# Nanobody variants against an ArsR family regulator

The target was an ArsR family transcriptional regulator from Bacteroidota. The modelled site combined its N-terminal segment with helix, strand and loop residues further along the chain, where acidic side chains lay beside hydrophobic ones.

Target sequence: MNTSLSIKQVEKISKALGDPYRLKIMKIVSNSESCVQCCDVSAEFNLAQSTMSHHIKQLIDADLLIADKEGRNLKFVVNKEVCTAYADYINSLVL

Starting nanobody (VHH): EVQLVESGGGVVQPGGSLRLSCVASRITYRLKAMAWYRQTPGNQRDWLATISTGGNEYYADSVKGRFTVSRDNAKNTVYLQMNSLRPEDTALYYCRDLARDYWGQGTLVTVSS

Computed backbone of the complex, before any changes:
Amino acid sequence: MNTSLSIKQVEKISKALGDPYRLKIMKIVSNSESCVQCCDVSAEFNLAQSTMSHHIKQLIDADLLIADKEGRNLKFVVNKEVCTAYADYINSLVL
Amino acid sequence: EVQLVESGGGVVQPGGSLRLSCVASRITYRLKAMAWYRQTPGNQRDWLATISTGGNEYYADSVKGRFTVSRDNAKNTVYLQMNSLRPEDTALYYCRDLARDYWGQGTLVTVSS
């Protein structure tokens, strides 16, 4: 095991992932070979942009997504190290 | 084109300390979520620590309690404070920009008596 999260970090990540829309957002961003823009995600869910921005903010606040702003464009990538650390924590419960 | 520049590596005795620094080659590029890795010859790069844009810190088990990642946004610099160094910490240390996947050239840390 090459990572560890505090219980507080685990709780925050778990709460952020505890929503079907946020799980789908993570999947969409993880499947992209490049950055994913907010409007690309919004089109898939037929959600108001304010609702989508709220979901994305919760993922960023939990450090699951990294936002990169290029001028007016806001793009996202998955924080792979944090996601791997969380997966390692979950696996440790059954290993 | 942006490159990251690590500094602060050197030779230190076991039990010693070093502080590594990481800056961008272009002064106008603002560092965001950043991570530290190390590599020994013939091995893959090992993740050590991550600091988010908001300053949250994440550590690999192998360095937790001994290494501290930090940032100084006024200086646009990210640091790795390395305490209680051991010979197995001898490696080439890299910083990485996680948003754009930029890497530095690495700075060598040698821990030996």

All structures and effects on binding were computed, and none was measured. Numbering runs sequentially along each chain and follows no antibody scheme. Target residues are labelled as such, and all others belong to the nanobody, whose binding loops are CDR1, CDR2 and CDR3.

## CDR2 and Arg100 of CDR3

The first variant carried p.Thr50Arg + p.Ser52Asn + p.Asn56Tyr, all in CDR2. Thr50 had grazed target Glu81, while Ser52 and Asn56 had hydrogen-bonded to target Asp63. The variant heavily underperformed the starting design in silico. No reliable pose emerged, perhaps because the larger side chains crowded these polar contacts.

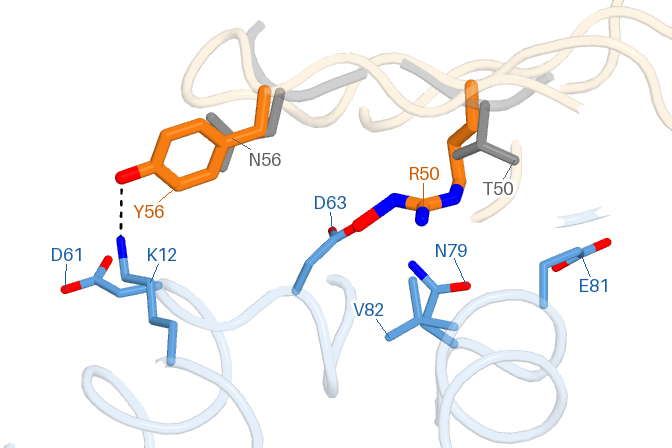
Swaps p.Thr50Arg + p.Asn56Tyr near target Asp63 and Glu81, with old side chains gray, new ones orange and target residues blue. In every panel, a dashed line is a polar contact in that particular model; the text goes by what most predictions agree on, which may be fewer bonds.

In p.Tyr58Leu + p.Arg100Tyr, two loops changed. Tyr58 had rested against target Leu5, Gln9, Asp63 and Val82, hydrogen-bonding to the aspartate, and Arg100 had formed salt bridges with target Asp68 and Glu70. The modelled interaction became much weaker, and the nanobody could not be placed confidently. Leucine lacks a hydroxyl and tyrosine lacks a positive charge, so either swap may have contributed.

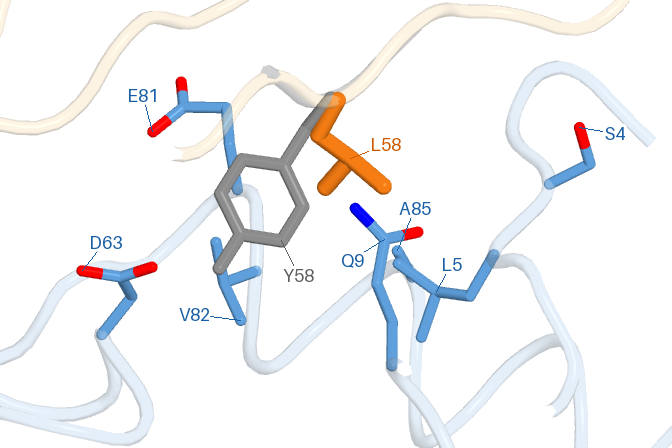
Swap p.Tyr58Leu, overlaid on the earlier pose, near target Leu5, Asp63 and Val82.

Next, p.Ser52Thr + p.Glu57Gln + p.Tyr58Arg altered two partners of target Asp63, along with Glu57, which had a backbone hydrogen bond with target Gln9. The combination was predicted to be very harmful and gave no dependable structure. The first two swaps were conservative, making loss of the aromatic ring the likelier cause.

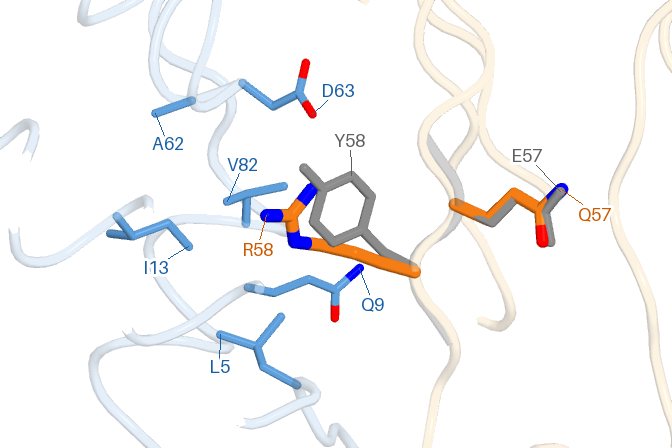
Swaps p.Glu57Gln + p.Tyr58Arg on the earlier pose, beside target Gln9 and Asp63.

The pair p.Tyr58Arg + p.Arg100Asn removed the ring beside target Leu5 and the charge facing target Asp68 and Glu70. It underperformed by a wide margin in silico, leaving its contacts uncertain. Arginine could in principle pair with target Asp63, but may have suited the neighbouring hydrophobic residues poorly.

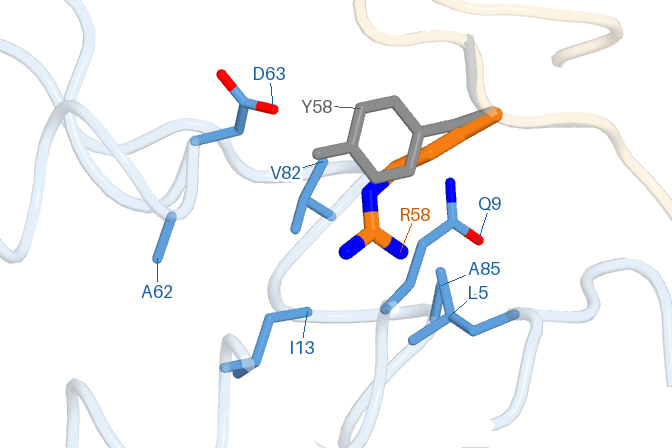
Swap p.Tyr58Arg on the earlier pose, among target Leu5, Asp63 and Val82.

With p.Asn56Arg + p.Tyr58Lys, positive side chains replaced two hydrogen-bond partners of target Asp63. The modelled interaction weakened sharply, and no clear binding arrangement remained. Opposite charge alone apparently could not substitute for the original fit.

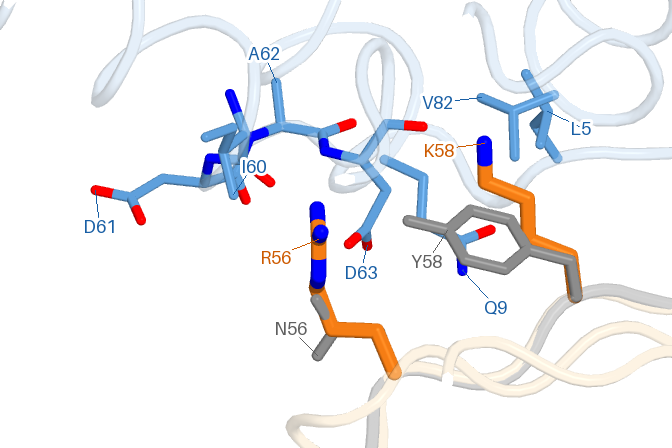
Swaps p.Asn56Arg + p.Tyr58Lys, overlaid on the earlier pose, around target Asp63.

Variant p.Glu57Leu + p.Arg100Tyr changed the residues that had met target Gln9 through a backbone bond and target Asp68 and Glu70 through salt bridges. A large harmful effect was predicted, without a trustworthy pose. Because backbone bonds can survive a change of side chain, suspicion fell more on the loss of arginine.

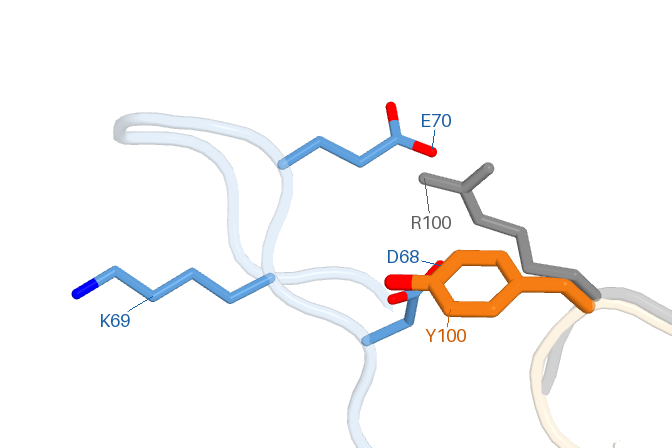
Swap p.Arg100Tyr on the earlier pose, beside target Asp68 and Glu70.

The swaps p.Ser52Arg + p.Arg100Ser enlarged a partner of target Asp63 and shortened the side chain reaching target Asp68 and Glu70. In silico, this variant greatly underperformed the starting sequence, which remained the best design so far. Its placement was unresolved, and both crowding and lost salt bridges were plausible causes.

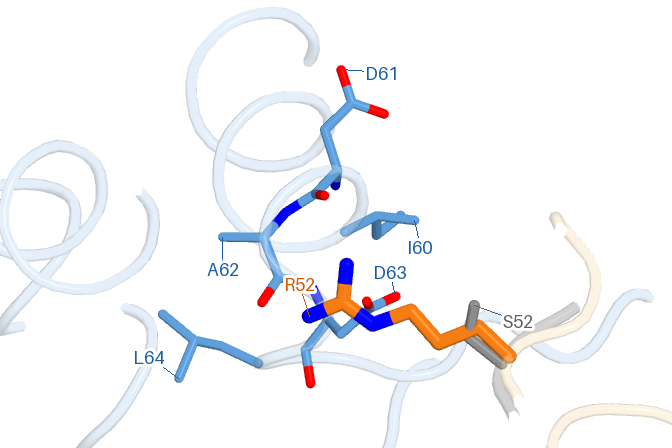
Swap p.Ser52Arg on the earlier pose, near target Asp61 and Asp63.

## The loops around target Asp63, Ile66 and Glu81

Variant p.Lys32Leu + p.Ser52Gly exchanged a CDR1 lysine, salt-bridged to target Asp68, and the serine bonded to target Asp63. The pair was predicted to be helpful and was carried forward. Leu32 lay against target Ile66 and Asp68, while Gly52 only brushed target Asp63. Elsewhere, Ala99 gained contact with target Ile66, and several contacts with the target's N-terminus shifted or disappeared. Better hydrophobic cover of target Ile66 may have outweighed the lost polar bonds, although neither swap was tested alone.

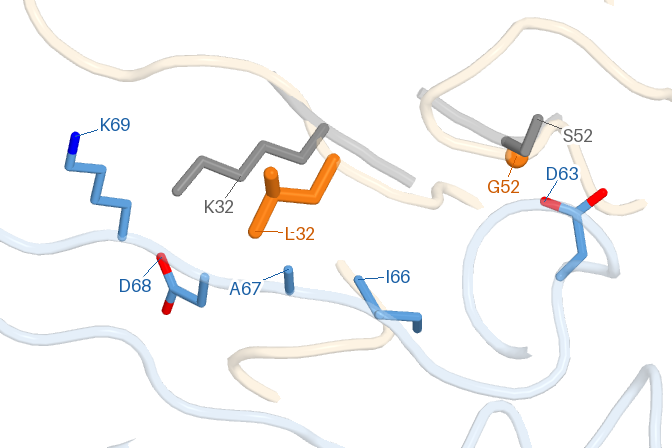
Swaps p.Lys32Leu + p.Ser52Gly with target Asp63, Ile66 and Asp68.

On this background, p.Leu32Asn + p.Tyr58Met replaced the leucine on target Ile66 and the ring on target Leu5 and Val82. The modelled interaction was far weaker, with no credible pose. Polar asparagine and flexible methionine may each have packed less well than their predecessors.

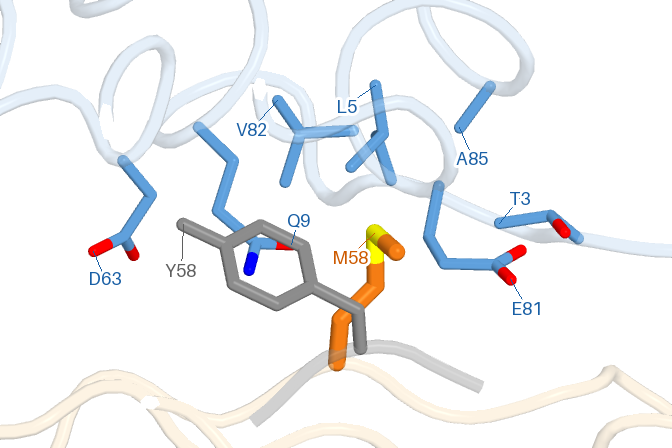
Swap p.Tyr58Met near target Leu5, Gln9, Asp63 and Val82.

The set p.Asn56Gln + p.Tyr58Gln + p.Arg100Asn changed both residues hydrogen-bonded to target Asp63 and the arginine paired with target Asp68. It was predicted to be strongly harmful, and new contacts could not be assigned. Amides can form hydrogen bonds, but probably could not stand in for a ring or a charge.

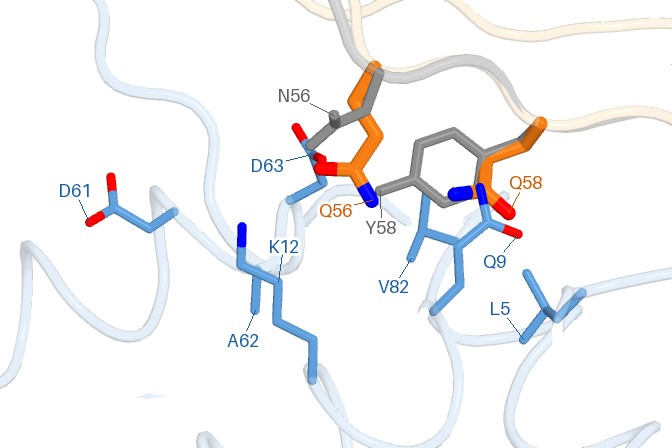
Swaps p.Asn56Gln + p.Tyr58Gln on the earlier pose, near target Gln9 and Asp63.

In p.Thr50His + p.Tyr59Ser + p.Ala99Trp, the old threonine had skimmed target Asn79 and Glu81, the tyrosine had shared a backbone bond with target Ser4, and the alanine had touched target Ile66. The variant underperformed severely in silico. Its geometry was uncertain, though rings at positions 50 and 99 may have been too bulky.

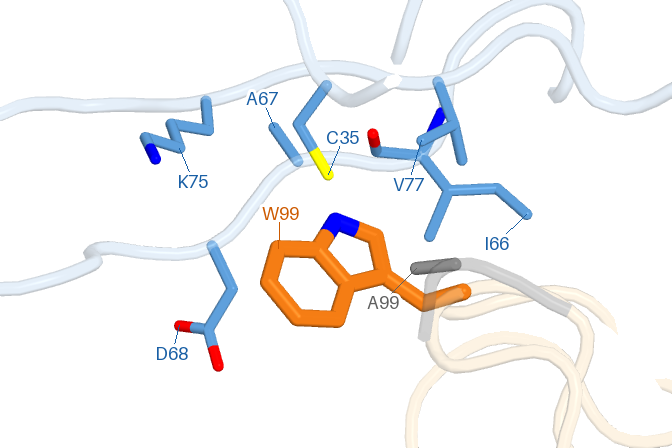
Swap p.Ala99Trp beside target Ile66, Asp68 and Val77.

Variant p.Gly52Thr + p.Gly54Ser + p.Leu98Ser altered three lightly engaged positions. Gly52 had brushed target Asp63, Gly54 had no steady partner, and Leu98 in CDR3 had grazed target Ile66, Val77, Asn79 and Glu81. The modelled interaction became much stronger, making this the best design so far. Ser98 hydrogen-bonded to target Glu81, Thr52 packed against target Asp63, and Ser54 made only marginal contact with that aspartate. Ala35 and Asn56 also gained packing against target Glu81 and Asp63, respectively. A smaller residue at position 98 may have let the surfaces settle closer, but the gain belonged to the three swaps together.

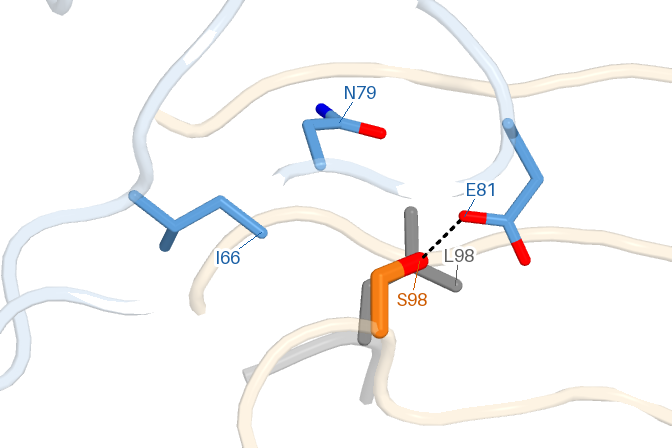
Swap p.Leu98Ser with target Ile66, Asn79 and Glu81.

The pair p.Thr50Lys + p.Thr53Met lengthened two CDR2 residues that had lightly touched target Glu81 and Ile66, respectively. It was predicted to be very harmful and yielded no reliable complex. As with arginine and histidine, position 50 may have lacked room, though each was tested alongside other swaps.

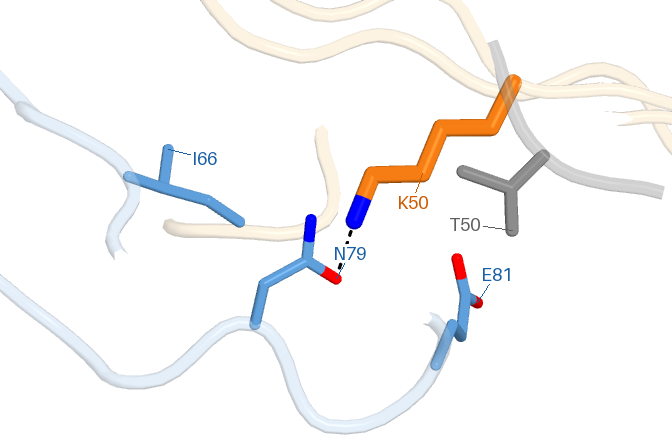
Swap p.Thr50Lys near target Ile66, Asn79 and Glu81.

## CDR1 and its neighbours in CDR2 and CDR3

With p.Leu32Gly + p.Ser98Gly, the nanobody gave up one side chain on target Ile66 and Asp68 and another bonded to target Glu81. The modelled interaction weakened greatly, and no pose was convincing. Lost contact or added loop flexibility could have been responsible.

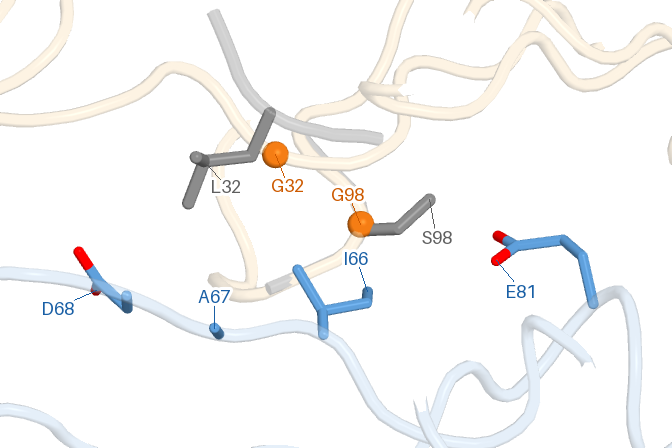
Swaps p.Leu32Gly + p.Ser98Gly on the earlier pose, near target Ile66, Asp68 and Glu81.

Variant p.Leu32Phe + p.Ala33Gly + p.Tyr58Asp changed two CDR1 residues resting on target Ile66 and the tyrosine bonded to target Asp63. In silico it underperformed drastically, with no interpretable contacts. Repulsion between Asp58 and target Asp63 was one possible cause, and disturbed CDR1 packing another.

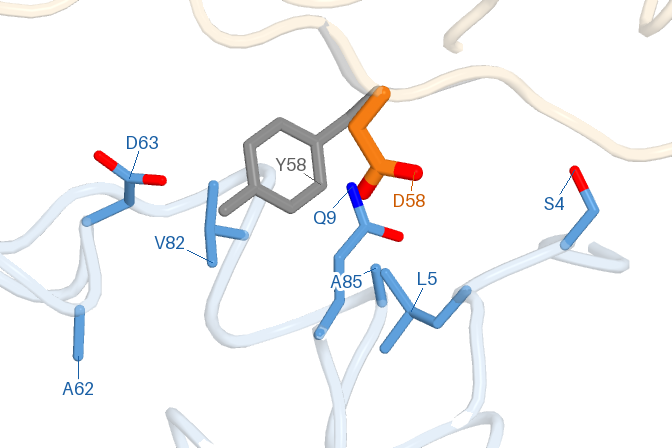
Swap p.Tyr58Asp, overlaid on the earlier pose, near target Leu5 and Asp63.

In p.Leu32Lys + p.Thr52Ser + p.Ser98Gly, the outgoing leucine had covered target Ile66 and Asp68, the threonine had leaned on target Asp63, and the serine had bonded to target Glu81. The set was predicted to be harmless but offered no clear gain and was not kept. Lys32 formed salt bridges with target Asp68 and Glu70, Ser52 hydrogen-bonded to target Asp63, and Gly98 scarcely reached target Ile66 and Val77. The Ser98 hydrogen bond thus seemed dispensable here, possibly because the new polar contacts compensated.

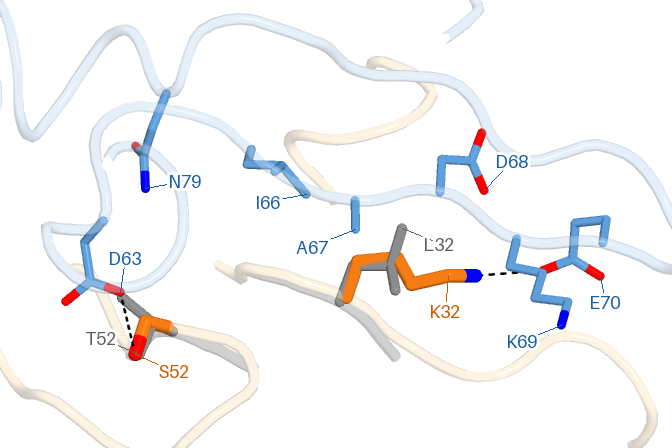
Swaps p.Leu32Lys + p.Thr52Ser with target Asp63, Asp68 and Glu70.

The swaps p.Ala33Val + p.Thr52Ser + p.Ser98Leu involved partners of target Ile66, Asp63 and Glu81, respectively. A much weaker modelled interaction followed. Val33 and Leu98 both pressed against target Ile66, but Leu32 no longer did, and Ser52 hardly met target Asp63. Ala35 and Asn56 also lost their packing. Extra bulk around target Ile66 may have held the surfaces apart.

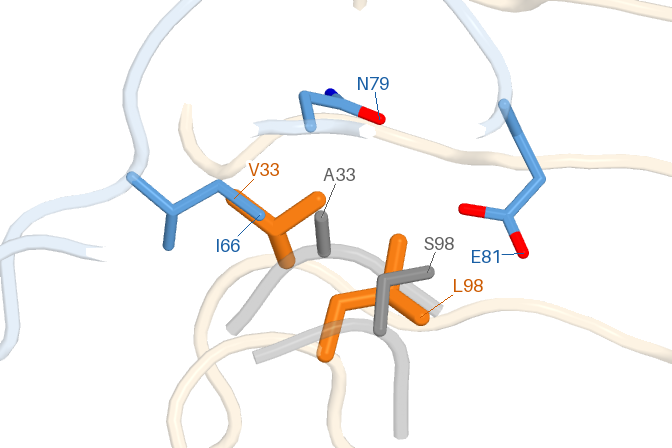
Swaps p.Ala33Val + p.Ser98Leu around target Ile66 and Glu81.

## The CDR2 surface beside target Asp63

Variant p.Tyr58Ile + p.Ser98Gly replaced the ring spanning target Leu5, Gln9, Asp63 and Val82 and the serine bonded to target Glu81. It was predicted to be highly harmful. Ile58 contacted target Leu5, Glu81 and Val82 but missed target Gln9 and Asp63, and Gly98 just grazed target Ile66. Although Thr52 and Ser54 gained hydrogen bonds to target Asp63, packing by Ala35, Tyr37 and Asn56 was lost. Since Gly98 had been tolerated in another combination, the missing tyrosine was the likelier cause.

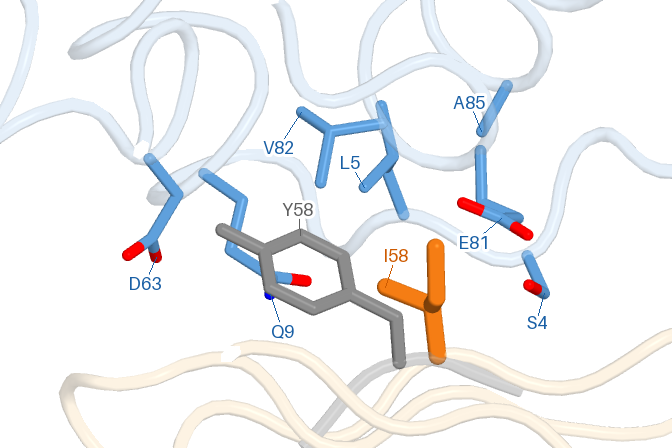
Swap p.Tyr58Ile among target Leu5, Asp63, Glu81 and Val82.

In p.Thr52Gly + p.Gly55Asp, Thr52 had rested on target Asp63, whereas Gly55 had no stable contact. The modelled interaction was essentially unchanged, and the swaps were not adopted. Gly52 only brushed target Asp63, Asn56 lost its packing there, and Asp55 found no steady partner. This suggested that Thr52 was not the main source of the earlier gain.

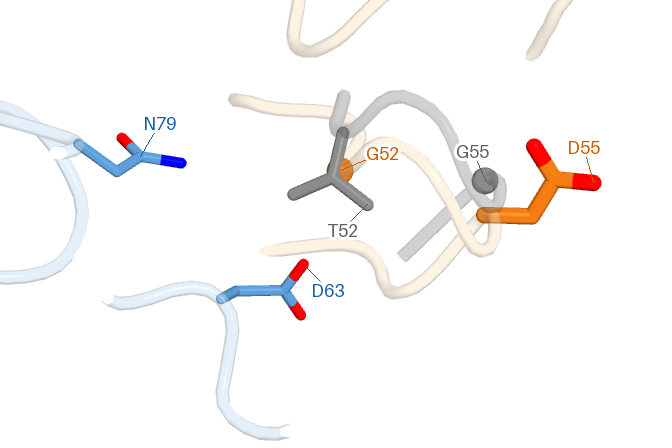
Swaps p.Thr52Gly + p.Gly55Asp with target Asp63 and Asn79.

## The whole interface

The best design overall carried p.Lys32Leu + p.Ser52Thr + p.Gly54Ser + p.Leu98Ser. It far outperformed the starting nanobody in silico, although its interface was predicted with only moderate confidence.

Final sequence: EVQLVESGGGVVQPGGSLRLSCVASRITYRLLAMAWYRQTPGNQRDWLATITTSGNEYYADSVKGRFTVSRDNAKNTVYLQMNSLRPEDTALYYCRDSARDYWGQGTLVTVSS

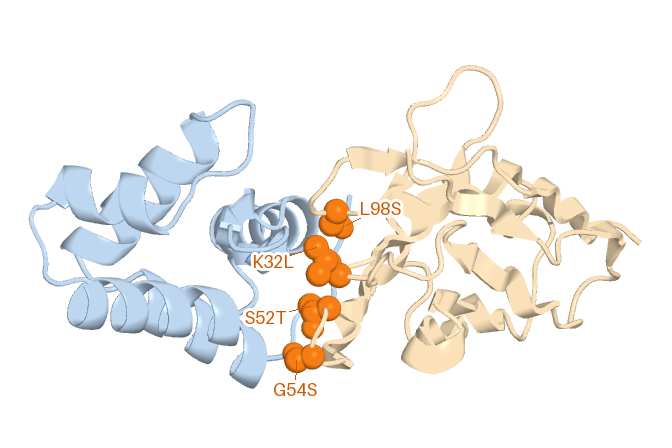
The final complex, with the target pale blue, the nanobody pale orange and side chains that differ from the start as orange spheres.

The predictions favored tyrosine at position 58, where one side chain could both cover target Leu5 and Val82 and hydrogen-bond to target Asp63. They also favored keeping Asn56 beside that aspartate and positively charged Arg100 opposite target Asp68. Every variant lacking one of these residues fared far worse, though always with accompanying swaps. Tyr37, Trp47 and Arg96 engaged target Glu81, and framework residues Asp61 and Lys64 met the target's N-terminus, but none of them was varied.

Around target Ile66 and Glu81, the predictions favored small side chains: alanine at positions 33 and 99, and serine at 98, where glycine was tolerated in one combination. Position 32 accepted either leucine for packing or lysine for salt bridges, and position 52 accepted glycine, serine or threonine. The models disfavored combinations that added bulk at positions 33, 50 or 99, put a long side chain at 52, or replaced the partners of target Asp63 with charged residues.